# Shaping an antibody against a Rhodococcus glyoxalase

The binder covers a surface of glyoxalase, from the Rhodococcus erythropolis group, made of a helix, several neighbouring strands and a few loop residues. Aromatic, aliphatic and charged side chains all lie within this patch. The binder is an antibody Fv.

Target sequence: MAFDISALNPKQQEVVAFWQGYNVPGEWRLGATDERGATEVFMKGDGFEWSILIEPNGEMATQERRDGGEWETGIEI

Starting antibody: VH: EVQLVESGGGLVQPDGSLRLSCAVSGYTFATFIRDNWIRQAPGKGLEWVASVVLTGSAYYNPSVKGRITISRDDSKNTFYLQMNSLRAEDTAVYYCARTLVGSDGTLEDVWGQGTLVTVSS VL: DIQLTQSPSSLSASVGDRVTITCRASQSLSILASDILNWYQQKPGKAPKLLIYAASTLQSGVPSRFSGSGSGTDFTLTISSLQPEDFATYYCQQDDFYSQTFGQGTKVEIK

Predicted structure:
Amino acid sequence: MAFDISALNPKQQEVVAFWQGYNVPGEWRLGATDERGATEVFMKGDGFEWSILIEPNGEMATQERRDGGEWETGIEI
Amino acid sequence: EVQLVESGGGLVQPDGSLRLSCAVSGYTFATFIRDNWIRQAPGKGLEWVASVVLTGSAYYNPSVKGRITISRDDSKNTFYLQMNSLRAEDTAVYYCARTLVGSDGTLEDVWGQGTLVTVSS
Amino acid sequence: DIQLTQSPSSLSASVGDRVTITCRASQSLSILASDILNWYQQKPGKAPKLLIYAASTLQSGVPSRFSGSGSGTDFTLTISSLQPEDFATYYCQQDDFYSQTFGQGTKVEIK
């Protein structure tokens, strides 16, 4: 399950690179890109999953859940 | 390996302008680079001023937004801080710093030695 | 706006002492399973030096007597056996990619 960043624009790629650098372990996967160009990226590890919605300008918001559970609001920046 | 050197500090009149430069030399392999200006008023703590990433997105401390602009010139391997409408509260040592994330995922920080900006009363 | 409050503002300690400095954030610093809280050391007349990032990860080349702990809003820097070269001011710092905030600093004086 290789993480393919080709759908991310350069600003979105920078956001991912930063968070990968803070030793965020886990499997990353690409989600959908909406009509605004915002792209969802997922990170999974230790029975938890994070959803990272990254706007075209590089702003992000997160949600988290236990695997198979309900999404809970994380950080909006 | 990577080295940063600030220049452009000095004495300036209130409401004046000044441009600081940070020359970057040397090389390290990195997947992420962010250039930063951090200042420290005499006898006080550290205050983040501004950052710019390789794609050109810039971020500012609200206390300086509207008066200060960070920019990059990749052809000169240099980044800048343009300061306008300077006030006594802007008197500080200004450090430039680079945040790097290596290919192994480790975060690194490289700082210059600082340049003093004095806004005369 | 995130605020970081360090305690104490200053302390005096002897060589060999265990020193503990705290940093409290006005809101949680947990993002994507990481606590985005860093620790810096600054000696007089010098630029700050990164000691610890992501709350507990020791930067390369930093002595093992330094350690970081805590999560969410409450964080601690510990020096297990204070050395003469540890005389400095220590800052906690929040860094979420978009903004950075420093604590007010803790000055550590020997003796």

All structures and binding outcomes here are computational estimates, and none has been measured. Numbering is sequential along each chain. Antibody residues are marked heavy or light, and unmarked residues belong to the target. Each step mutates the parent sequence, meaning the best design so far, and is compared with it.

## The helix and its aromatic face

What happens with heavy F32Y, light D95G and light Y98F? Predicted binding is much weaker. In the parent sequence, heavy F32 and light D95 rest against F18, while light Y98 hydrogen-bonds to the backbone of G58 and M60. The mutant cannot be placed reliably on the target, so its contacts offer no explanation.

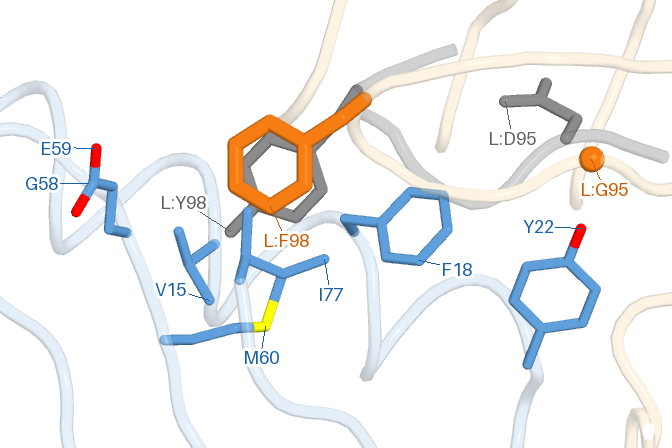
Light Y98F and light D95G are shown near F18, G58 and M60, with old side chains gray, new ones orange and target residues blue. These views use one predicted model apiece and draw its polar contacts as dashes; the text follows the consensus of the predictions, so the two can differ.

How do heavy L107M, light A54Y and light F97M fare? They give weaker predicted binding. Light M97 keeps the contacts with V15 and F18, and light Y54 reaches G21 and Y22. However, Y22 loses its packing with heavy position 107 and its hydrogen bond with light N38, which may outweigh the gains.

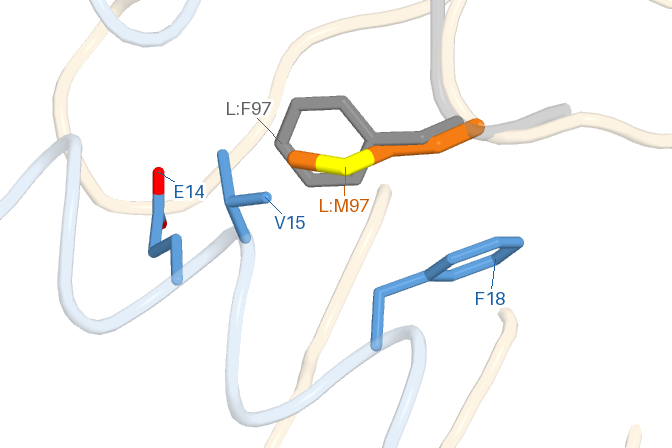
Light F97M is shown with E14, V15 and F18.

What do heavy F32W and heavy G105Y do? Predicted binding is about the same, and the parent sequence stays. Heavy W32 still covers A17 and F18 and adds a hydrogen bond to the E14 backbone, while heavy Y105 meets Q20 and N23. Contacts lost elsewhere with F18 and Y22 may offset these additions.

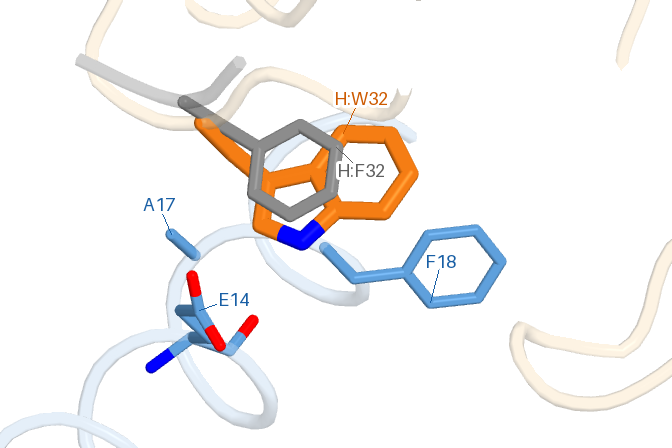
Heavy F32W is shown with E14, A17 and F18.

What follows from light I36G and light D96N? Predicted binding is stronger, and both mutations are carried forward. Light G36, in CDR-L1, gives up packing against W19 and Y22, while light N96 touches I77 as the aspartate did. The contacts do not explain the gain, though a more flexible loop or the removal of a charge could contribute.

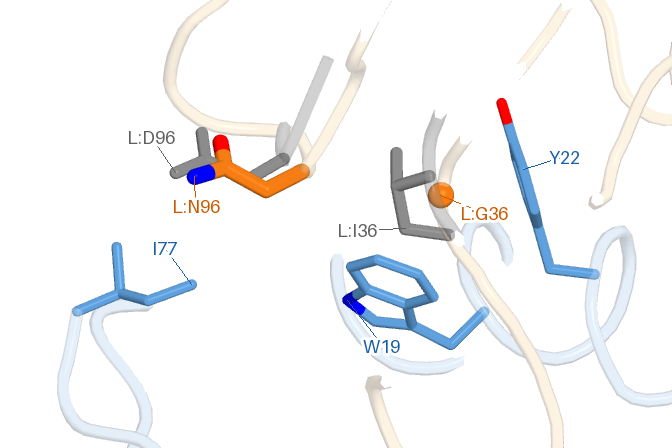
Light D96N and light I36G are shown with W19, Y22 and I77.

How about heavy V53I, heavy T55I and light I31V? This step makes predicted binding much weaker and yields no dependable model of the complex. In the parent sequence, heavy V53 and heavy T55 meet E14, and light I31 lies against W19 and I75. Isoleucine lacks the threonine hydroxyl that bonds to E14, one possible cause among three mutations.

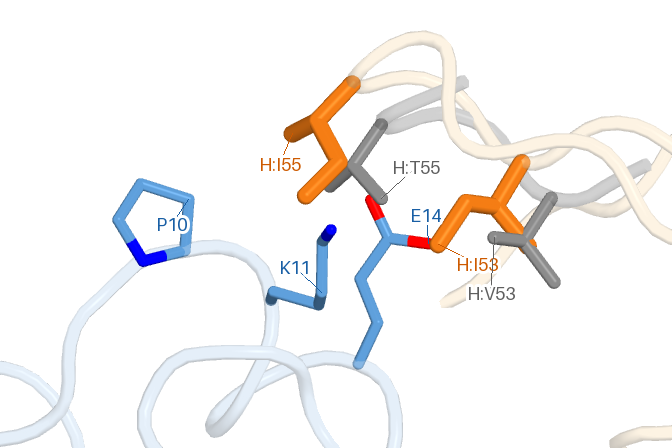
Heavy T55I and heavy V53I are shown with P10, K11 and E14.

What is the effect of heavy F32I with heavy G105R? Binding is predicted to be much weaker. Heavy I32 keeps A17 and F18 but loses E14, and light N96 leaves I77, while heavy R105 gains a hydrogen bond to N23. These modest shifts hardly account for so large a drop.

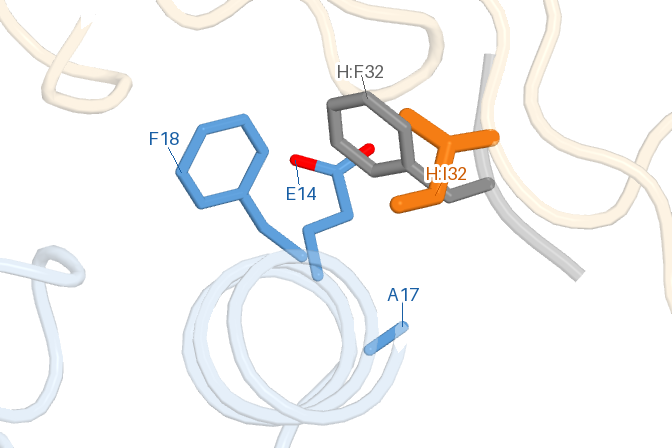
Heavy F32I is shown with E14, A17 and F18.

Where do heavy F32H, light F97R and light Y98N lead? Predicted binding is much weaker, and the antibody's placement becomes uncertain. Both phenylalanines lay against the helix around F18, and light Y98 covered E59, M60 and I77. More polar replacements probably suit these largely nonpolar contacts poorly.

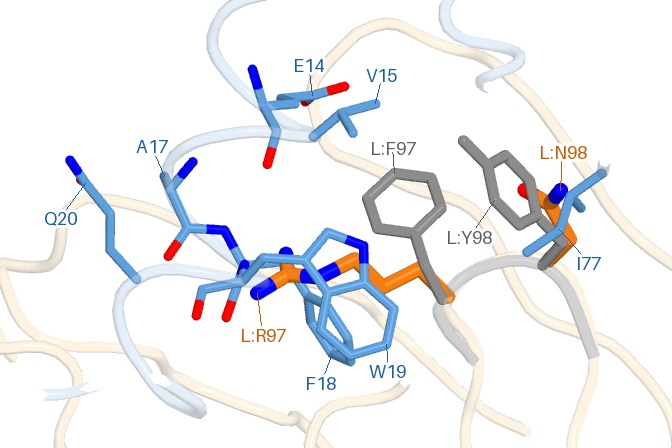
Light Y98N and light F97R are shown near V15, F18 and I77, with the variant laid onto the earlier design's pose.

## Between the helix and the strands

What comes of heavy S57E and light I31S? Predicted binding is essentially unchanged, so neither is kept. Heavy E57 turns a hydrogen bond with K11 into a salt bridge. Light S31 trades packing on W19 and I75 for contact with F48 and hydrogen bonds to W50 and E64, while light S34 loses its bond to Y22. The exchange appears to balance out.

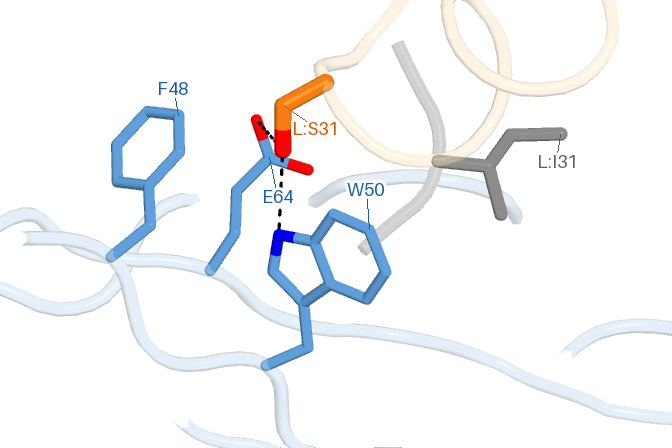
Light I31S is shown with F48, W50 and E64, with the old binder laid onto the new pose.

What happens with heavy V53S, heavy G105N and light D35L? Predicted binding is much stronger, and all three enter the parent sequence. Light D35 only grazed Y22, whereas leucine nestles against W19, Y22, V24 and W50, a hydrophobic cluster that should suit it better than a carboxylate. Heavy S53 replaces nonpolar contact with E14 by a hydrogen bond, and heavy N105 stays at the margin. The leucine and serine are plausible contributors, but neither is tested alone.

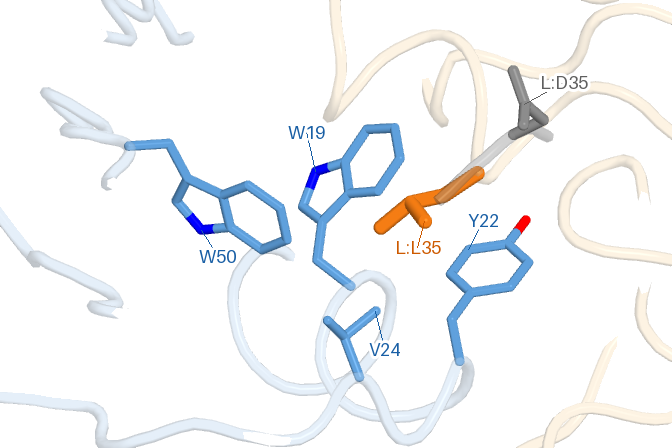
Light D35L is shown with W19, Y22, V24 and W50.

How do heavy L107V and light L32K compare? Their predicted binding is weaker. The shorter heavy V107 loses F18, Y22 and a backbone hydrogen bond to G21. Light K32 gains a salt bridge with E76 but gives up I52 and I75, suggesting that the charge pair does not repay the packing lost at the two sites.

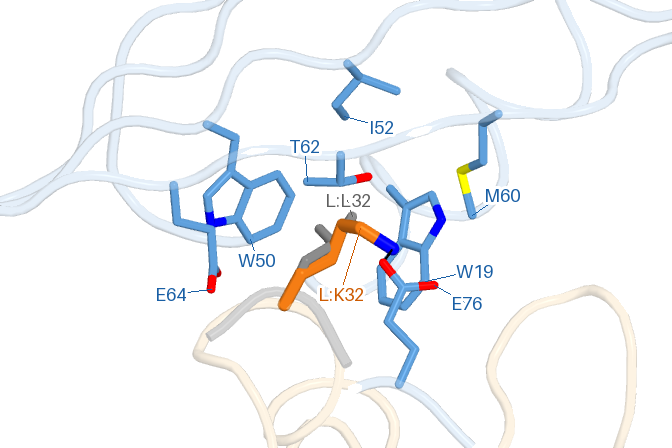
Light L32K is shown with W19, W50, I52, E64 and E76.

What do heavy R34I, light L32N and light A54M bring? Much weaker binding is predicted. Light N32 hydrogen-bonds to T62 but no longer reaches W19 or I52. Heavy I34 loses a marginal contact with F18, and light M54 settles against Y22. Losing the leucine's hydrophobic contacts is again a plausible cost.

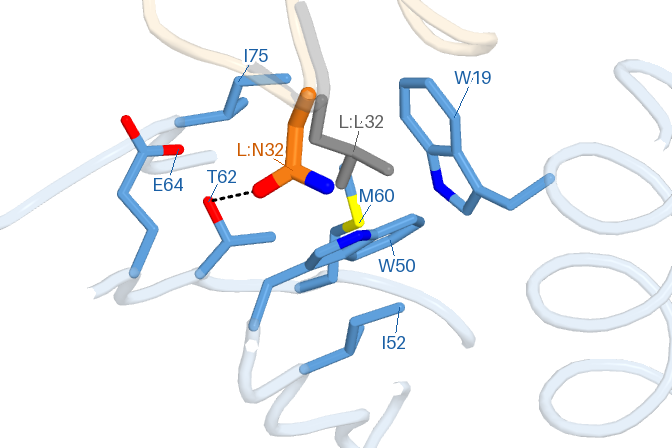
Light L32N is shown with W19, W50, I52, T62 and I75.

What if heavy N105G, light L35D and light G36I restore three starting residues? Predicted binding becomes weaker. Light I36 regains W19 and Y22, but light D35 makes no lasting contact with the cluster the leucine occupied. Heavy position 105 is peripheral either way, which points tentatively to the two light mutations.

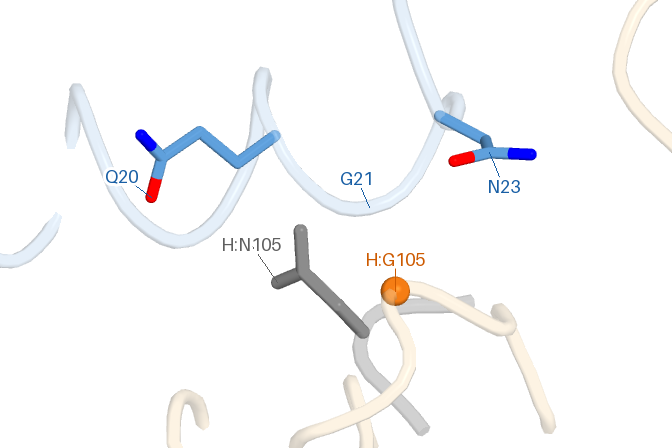
Heavy N105G is shown with Q20, G21 and N23.

## Around the rim of the interface

How does the design respond to heavy L54H, heavy V101S and light S30M? Predicted binding holds about level, and the parent sequence is retained. Heavy H54 loses a backbone hydrogen bond to E14, and heavy S101 only brushes G21. Light M30 reaches E64 and E72 in place of G74, perhaps compensating.

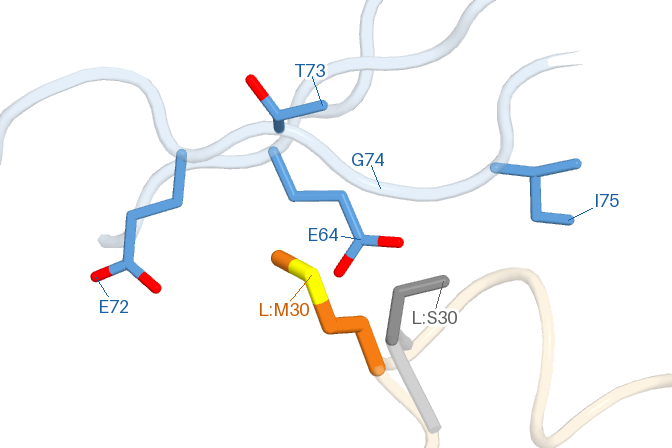
Light S30M is shown with E64, E72 and G74.

What about heavy F32Y, heavy L107F and light I31L? There is little change in predicted binding, and none is adopted. Both heavy replacements reproduce the earlier helix contacts, and light L31 keeps F48, E64 and R66 while losing W50. These positions seem to tolerate related side chains, so heavy F32Y alone may not explain the first step.

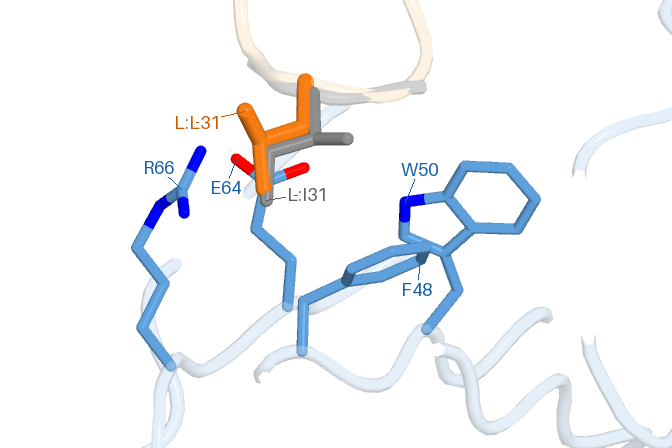
Light I31L is shown with F48, W50, E64 and R66.

What results from heavy R34P, heavy L54E and light A54S? Predicted binding is stronger, and all three are carried forward. Their own contacts scarcely change: heavy E54 keeps the backbone bond to E14, and the other two remain marginal. Elsewhere, heavy I33 gains F18 and light N96 gains W19, while heavy L107 loses G21. The benefit may be indirect, perhaps through loop shape.

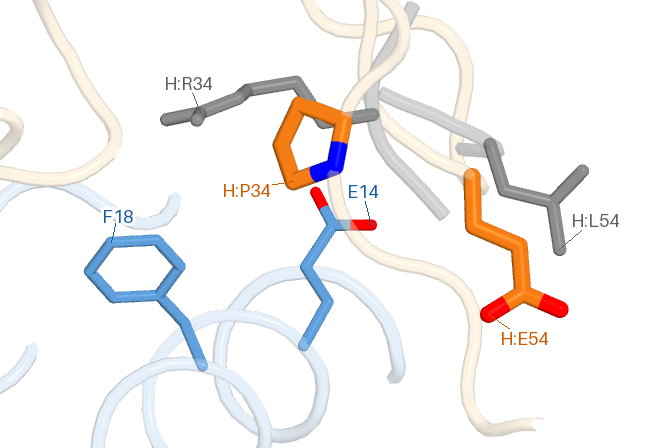
Heavy L54E and heavy R34P are shown with E14 and F18.

How do heavy S53G and light Y98R fare? They make predicted binding much weaker. Heavy G53 has no hydroxyl to offer E14, and the nearby hydrogen bonds to K11 also disappear. Light R98 keeps I77 but loses G58, E59 and M60. Two separate patches lose contacts, and either could be responsible.

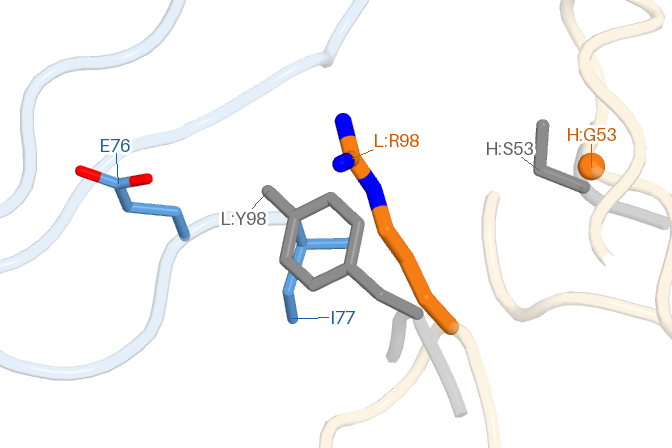
Light Y98R and heavy S53G are shown with E76 and I77, with the old binder laid onto the new pose.

## The whole interface

The best design combines heavy R34P, V53S, L54E and G105N with light D35L, I36G, A54S and D96N. Its predicted binding is much stronger than that of the starting antibody, and its interface is modelled with confidence.

Final antibody: VH: EVQLVESGGGLVQPDGSLRLSCAVSGYTFATFIPDNWIRQAPGKGLEWVASVSETGSAYYNPSVKGRITISRDDSKNTFYLQMNSLRAEDTAVYYCARTLVGSDNTLEDVWGQGTLVTVSS VL: DIQLTQSPSSLSASVGDRVTITCRASQSLSILASLGLNWYQQKPGKAPKLLIYSASTLQSGVPSRFSGSGSGTDFTLTISSLQPEDFATYYCQQDNFYSQTFGQGTKVEIK

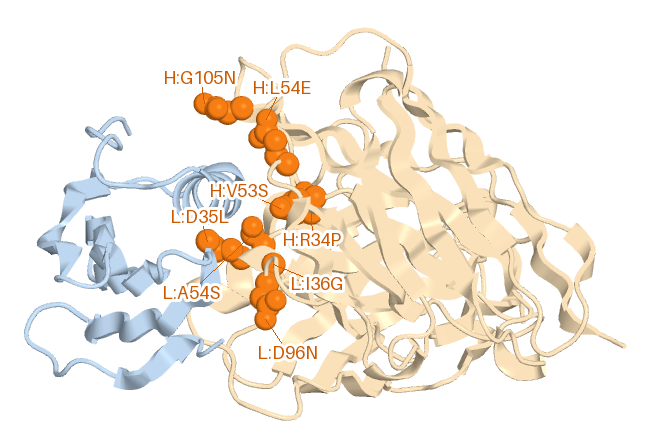
The final complex is shown with the target pale blue, the binder pale orange and side chains that differ from the start as orange spheres.

The predictions favor hydrophobic side chains between the helix and the strands: light L35 against W19, Y22, V24 and W50, and light L32 against W19, W50, I52 and I75, with glycine at light position 36. At the charged end of the helix, they favor small hydrogen-bonding side chains, with heavy S53, T55 and S57 engaging the target's K11 and E14. Aromatic residues complete the interface, with light F97 on V15 and F18 and light Y98 along G58 to M60. Light position 31 accepts more variety.

The predictions argue against polar or charged replacements for the two light leucines, against removing the hydroxyls that face E14, and against replacing light F97 or light Y98. Steps that added a salt bridge brought no predicted gain. Because every step combines mutations, these preferences for individual positions remain inferences.